# Mutating a helical minibinder against a Parabacteroides sigma-70 factor

The target was an RNA polymerase sigma-70 factor from Parabacteroides, possibly just one domain of it. The site lay near its N-terminus, on a mostly helical surface mixing hydrophobic and aromatic side chains with several acidic ones. All structures and outcomes here are in silico predictions, drawn from a model's judgment of the interface rather than from experiment.

Target sequence: MELHKETLSKTITFSENYPDYFHRSFVYAQSYLHDQHLSEDIASEALIKLWENWDESYTTVQRKAFLLTIIRNKCLDHLRKIQVNTKTHEELTEISQRELVFRISLLESTVPQELFISDIQKIVDNTLKQLPEQTRLIFKLSRIDNKSANEIAGELGISIKSVEYHITKSLSLLRKKLKDYLPVILFLYA

Starting binder: DRLEEYAEALEELGRELKRFLRYYRRDYRRSRRKRRRRRRLRRALHFRFAIFAYEYKRFKLALKAQ

The binder had 66 residues and met the target with two helices. Each mutant was built on and compared with the template, meaning the best design up to that point. All mutations were in the binder.

## K18E

K18E was predicted to be neutral. The lysine, on helix 1, only grazed target T7, T11 and W51, and the glutamate likewise brushed T7 and W51. Binder Y28 picked up packing against target D41, to no evident benefit. With so little contact, the charge at position 18 apparently mattered little in this template, and the mutation was not kept.

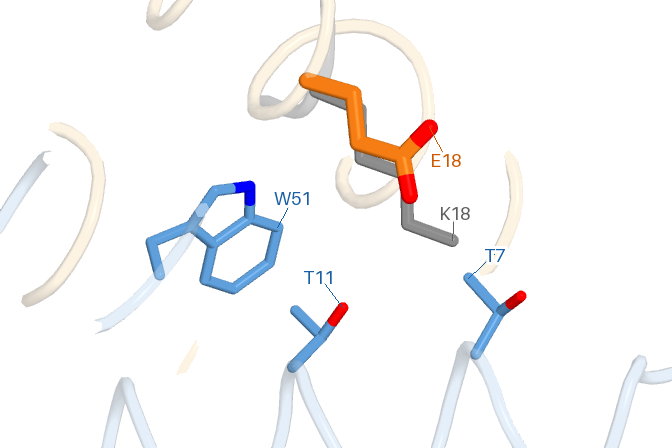
K18E beside target T7, T11 and W51, with the old side chain in gray, the new one in orange and target residues in blue. These views use one predicted model apiece and draw its polar contacts as dashes; only those that persist from model to model count as bonds in the text.

## F52W

The prediction for F52W was deleterious. F52, on helix 2, had rested against target T11, I12 and S15, but the tryptophan mutant could not be placed on the target with confidence. The larger indole may have been too much for that patch.

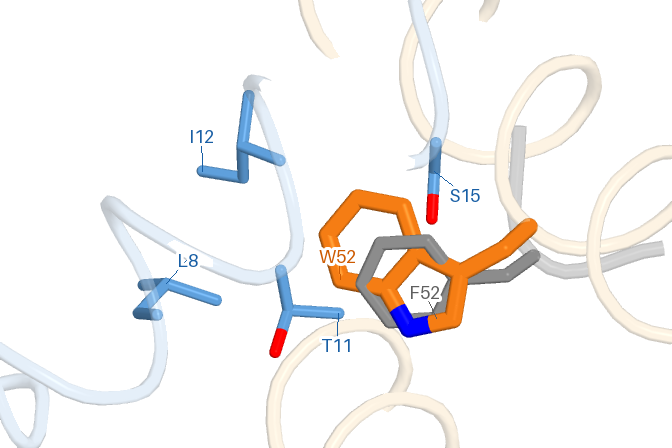
F52W with target L8, T11, I12 and S15.

## Y24H

Y24H was also predicted to be deleterious. The tyrosine on helix 1 had packed against target I48, and with histidine there was no reliable model of the complex. A smaller, more polar ring would plausibly cover an isoleucine less well.

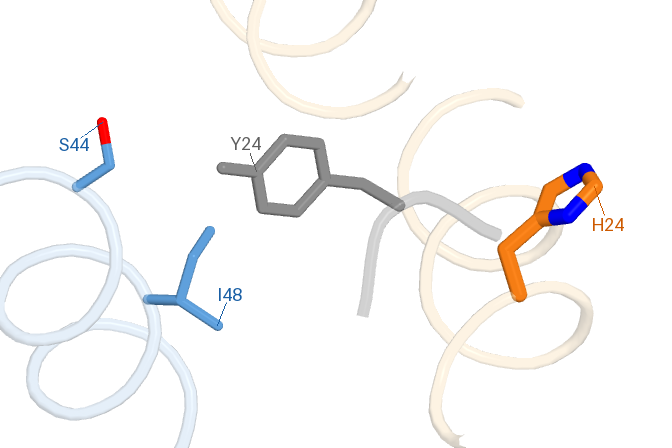
Y24H, overlaid on the template's pose, with target S44 and I48.

## F49L

F49L came out as deleterious in the prediction. From helix 2, the phenylalanine had contacted target F14, S15 and Y18. Leucine preserved the hydrophobic character but left the binder's placement uncertain, so there were no trustworthy contacts to show what went amiss.

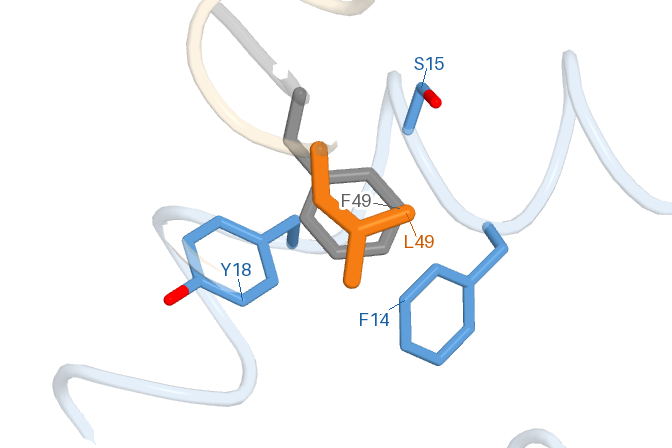
F49L with target F14, S15 and Y18.

## L21F

A neutral effect was predicted for L21F. The leucine on helix 1 packed against target W51, and phenylalanine kept that contact while also reaching I48. This hydrophobic patch seemed to accept either side chain, and the template retained leucine.

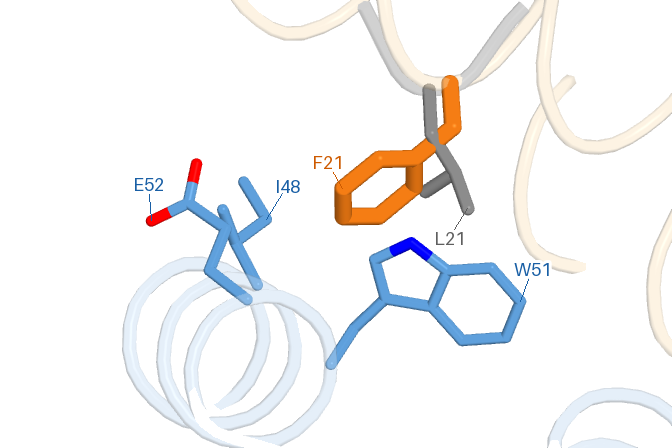
L21F with target I48, W51 and E52.

## L45Y

L45Y was predicted to be deleterious. L45, on helix 2, made only glancing contact with target Y18 and I48. That might suggest room to fill, yet tyrosine yielded no convincing complex, perhaps because a rigid ring did not fit the gap.

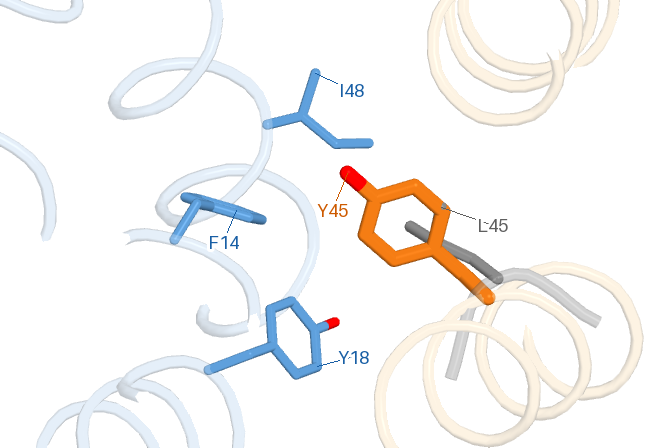
L45Y with target F14, Y18 and I48.

## Y28A

Y28A, on helix 1, was deleterious by prediction. The tyrosine had both hydrogen-bonded to target E45 and packed against it. Alanine lacks the reach for either role, which may be why this mutant found no dependable binding mode.

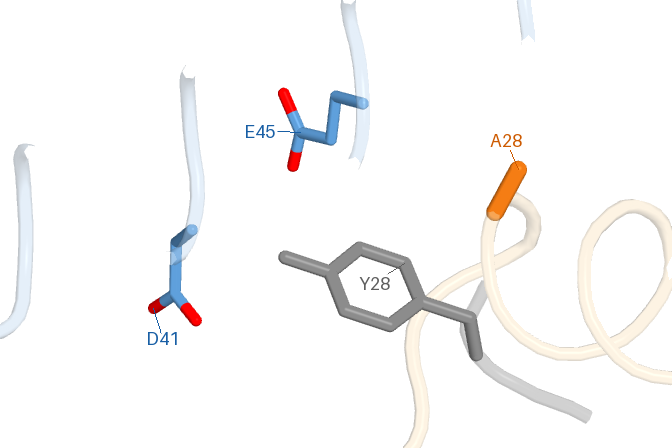
Y28A, overlaid on the template's pose, with target D41 and E45.

## L45F

The model predicted L45F to be deleterious. As with tyrosine, replacing the leucine's light touch on target Y18 and I48 left the complex ill defined. Since phenylalanine has no hydroxyl, the bulk or shape of the ring was the likelier problem in both mutants.

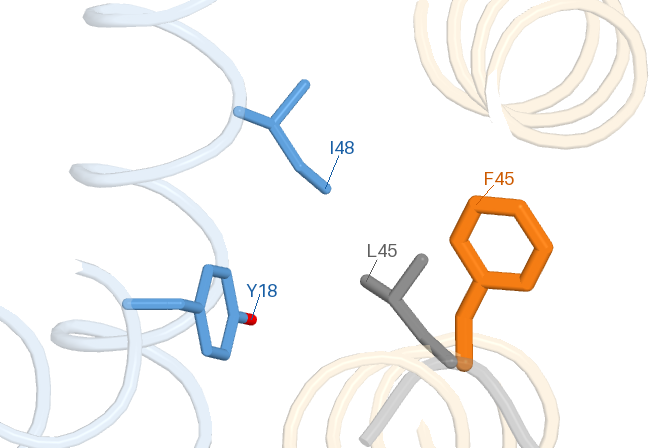
L45F with target Y18 and I48.

## F52R

F52R was predicted to be deleterious as well. A flexible, charged side chain replaced the ring lying on target T11, I12 and S15, and no credible docking emerged. None of those uncharged residues could offer arginine a salt bridge to offset the loss of the ring.

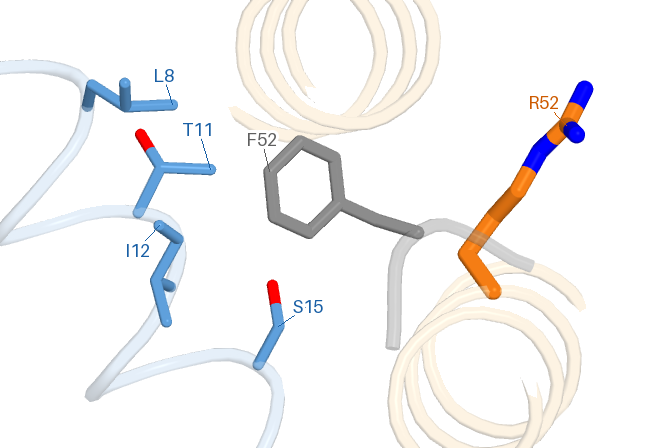
F52R with target L8, T11, I12 and S15.

## R25Y

For R25Y, the predicted effect was deleterious. R25, on helix 1, had packed against target E52 and formed a salt bridge with it. The mutant could not be positioned reliably, consistent with a need for positive charge opposite that glutamate.

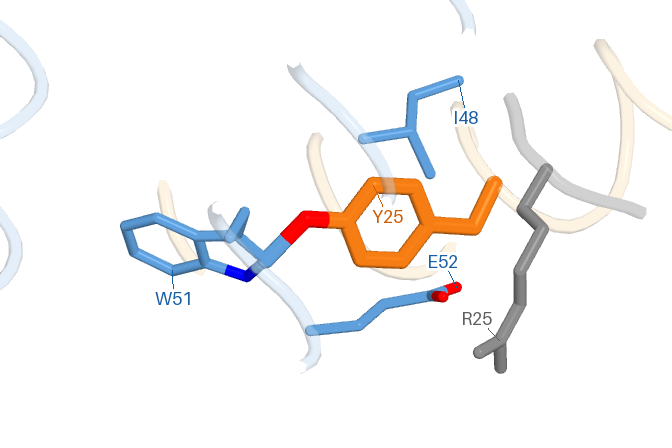
R25Y with target I48, W51 and E52.

## R42K

R42K, though conservative, was predicted to be deleterious. The arginine on helix 2 had packed against target E40 and S44 and made salt bridges to E40 and D41. Lysine kept the charge but gave no well-defined complex. I would infer that the broad guanidinium group spanned neighboring carboxylates in a way that a single amine could not.

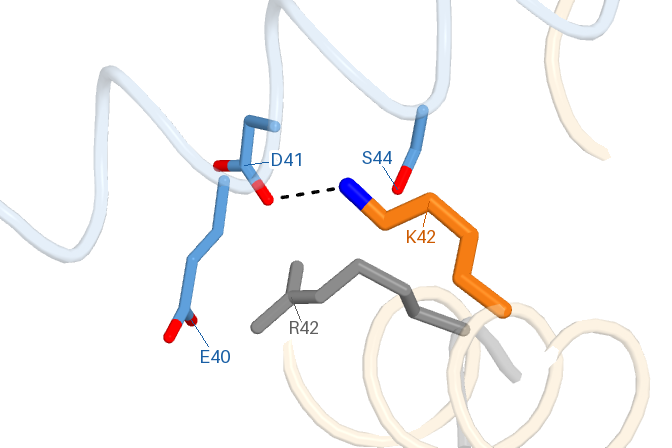
R42K with target E40, D41 and S44.

## F49V

F49V was predicted to be strongly beneficial and became the template. Valine kept the packing on target S15 and Y18 but gave up F14. Elsewhere, binder L45 now packed against target Y18, while binder E4 and L10 reached target M1 and L3 in the N-terminal loop.

The compact side chain may have let the binder settle more closely along the site. Simply being smaller than phenylalanine was not enough, given the leucine result, so valine's particular short, beta-branched shape probably mattered.

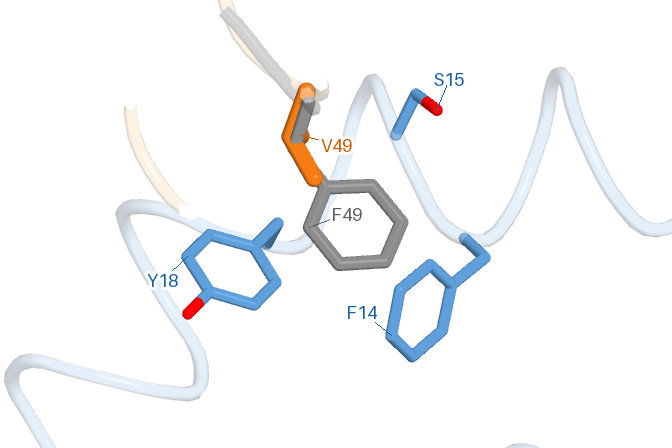
F49V with target F14, S15 and Y18.

## K18E again

On the F49V template, K18E was predicted to be beneficial, and it was carried forward. Here the lysine had hydrogen-bonded to the backbone of target T7 and packed against W51. Glutamate kept the W51 contact and engaged T11 through both a hydrogen bond and packing, although binder R25 lost its packing on target I48 and E52.

The same mutation had been neutral in the starting design. F49V had apparently brought position 18 into closer contact, where a carboxylate could make use of the threonine's hydroxyl.

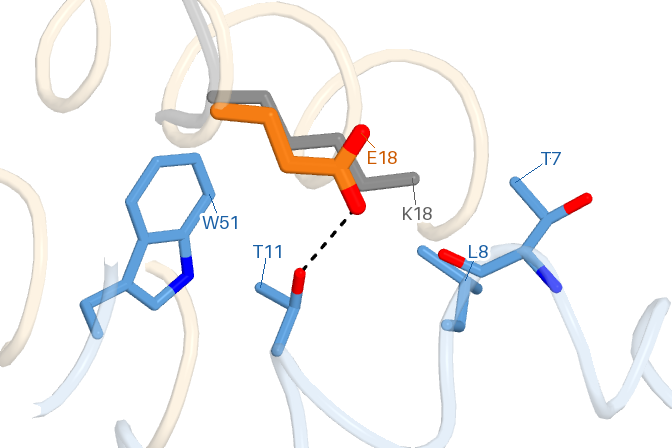
K18E with target T7, L8, T11 and W51.

## Y28N

Y28N was predicted to be deleterious relative to the F49V+K18E template. Asparagine preserved the hydrogen bond to target E45 but lost the packing against it. New packing of binder R22 on target W51, and of binder R25 on target I48 and E52, did not compensate. Together with alanine, this suggested that a short side chain served poorly here, even one able to hydrogen-bond.

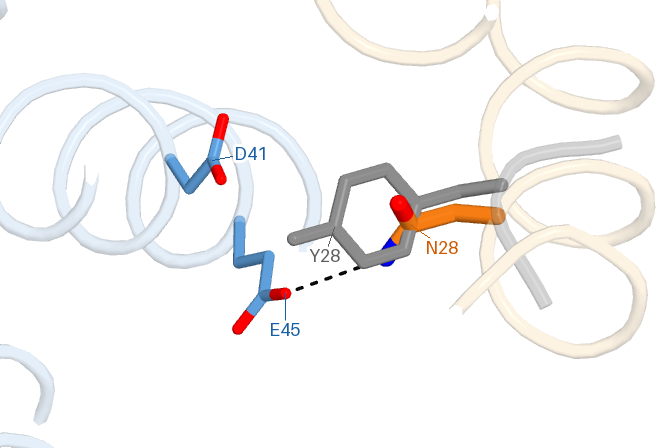
Y28N with target D41 and E45.

## Y28M

The prediction for Y28M was beneficial, and methionine joined the template. It abandoned target E45 altogether and packed against D41 instead. Nearby, binder L21 gained packing on target I48, and binder Y24 both packed against and hydrogen-bonded to target S44.

The E45 hydrogen bond was therefore dispensable. Across alanine, asparagine, tyrosine and methionine, enough length to pack seemed to count most, and methionine's flexibility may have helped its neighbors on helix 1 seat themselves.

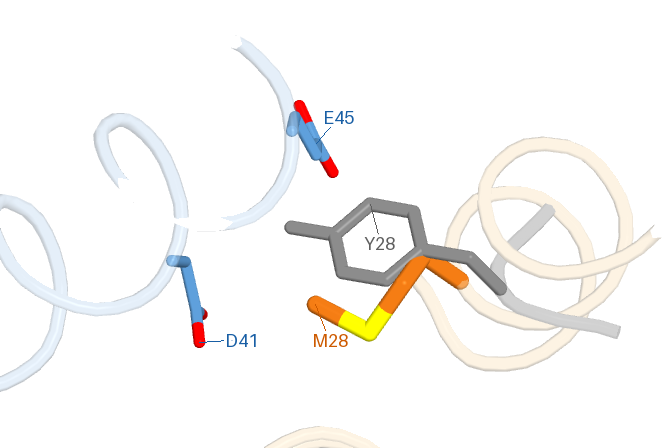
Y28M with target D41 and E45.

## F52V

F52V was predicted to be severely deleterious. Valine still touched target T11 and S15 but no longer reached I12. Helix 1 suffered too: binder L10 lost target L3, binder L17 lost target T11, and binder E11 lost its hydrogen bond to the backbone of target H4. Added packing of binder R25 on target E52 and binder R42 on target F22 did not make up for this.

With tryptophan and arginine also disfavored, phenylalanine appeared to have the size and chemistry to support this end of the interface, and it stayed.

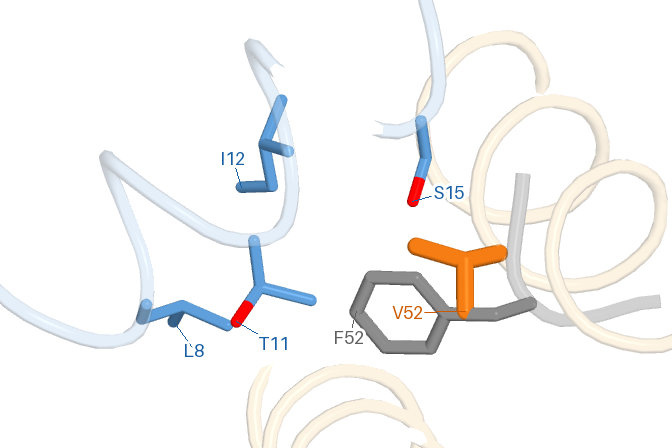
F52V with target L8, T11, I12 and S15.

## Q66E

Q66E was neutral in the prediction. Neither glutamine nor glutamate at the binder's C-terminal tip made a persistent contact with the target. Binder F59 lost its packing on target L3 without appreciable cost, and the template was left unchanged.

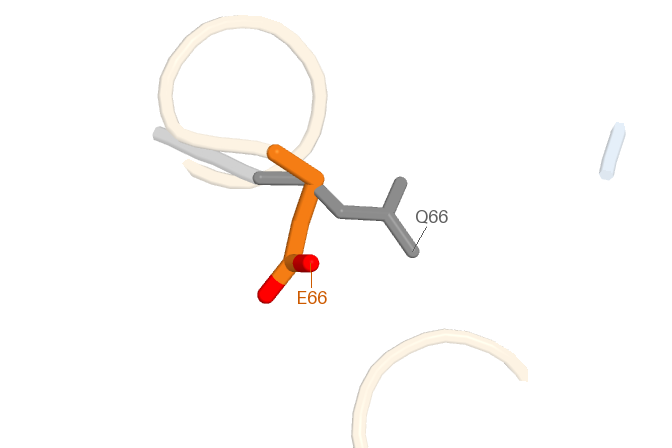
Q66E, with no target residue near enough to be drawn.

## I51V

I51V was likewise predicted to be neutral and was not adopted. Although it lay on helix 2 beside F52, position 51 had no stable target contact as either isoleucine or valine, so losing a methyl group presumably changed little.

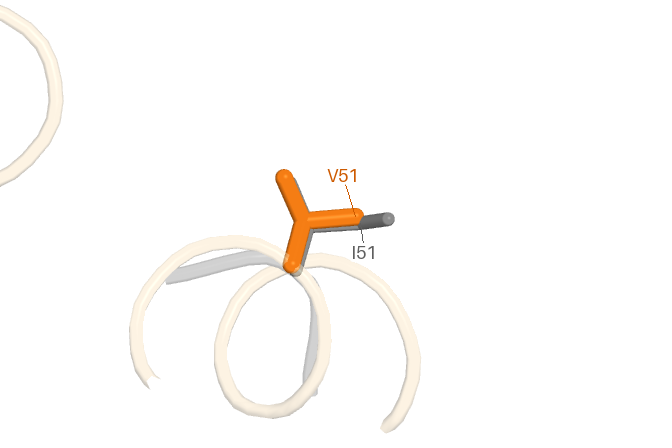
I51V, with no target residue near enough to be drawn.

## The final design

The best design was F49V+K18E+Y28M. It was predicted to bind far better than the starting binder, and its interface was modelled with confidence.

Final binder: DRLEEYAEALEELGRELERFLRYYRRDMRRSRRKRRRRRRLRRALHFRVAIFAYEYKRFKLALKAQ

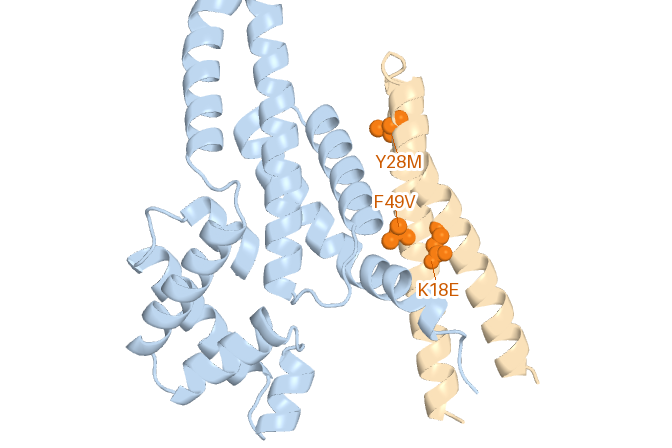
The final complex, with the target in pale blue, the binder in pale orange and the side chains changed from the start as orange spheres.

## What this target wants from a binder

The predictions favored closely fitted hydrophobic side chains on helix 2: phenylalanine at 52 over target T11, I12 and S15, valine at 49 against target S15 and Y18, and leucine at 45 against target Y18 and I48. On helix 1, they favored leucine or phenylalanine at 21 against target W51 and I48, tyrosine at 24 over target S44 and I48, and a long, flexible methionine at 28 against target D41. Glutamate at 18, hydrogen-bonded to target T11, helped only once V49 was present.

Opposite the acidic residues, the predictions favored arginine, at 42 for target E40 and D41 and at 25 for target E52. Binder R38 and K60 also formed modelled salt bridges, and binder H46 and Y56 added packing, but these positions were never varied.

The changes to avoid, on these predictions, were aromatic rings at 45, short side chains at 28, and tryptophan, arginine or valine at 52, along with Y24H, R25Y, R42K and F49L. Most were tried only on the starting design, and K18E showed that a mutation's predicted effect can change with the template.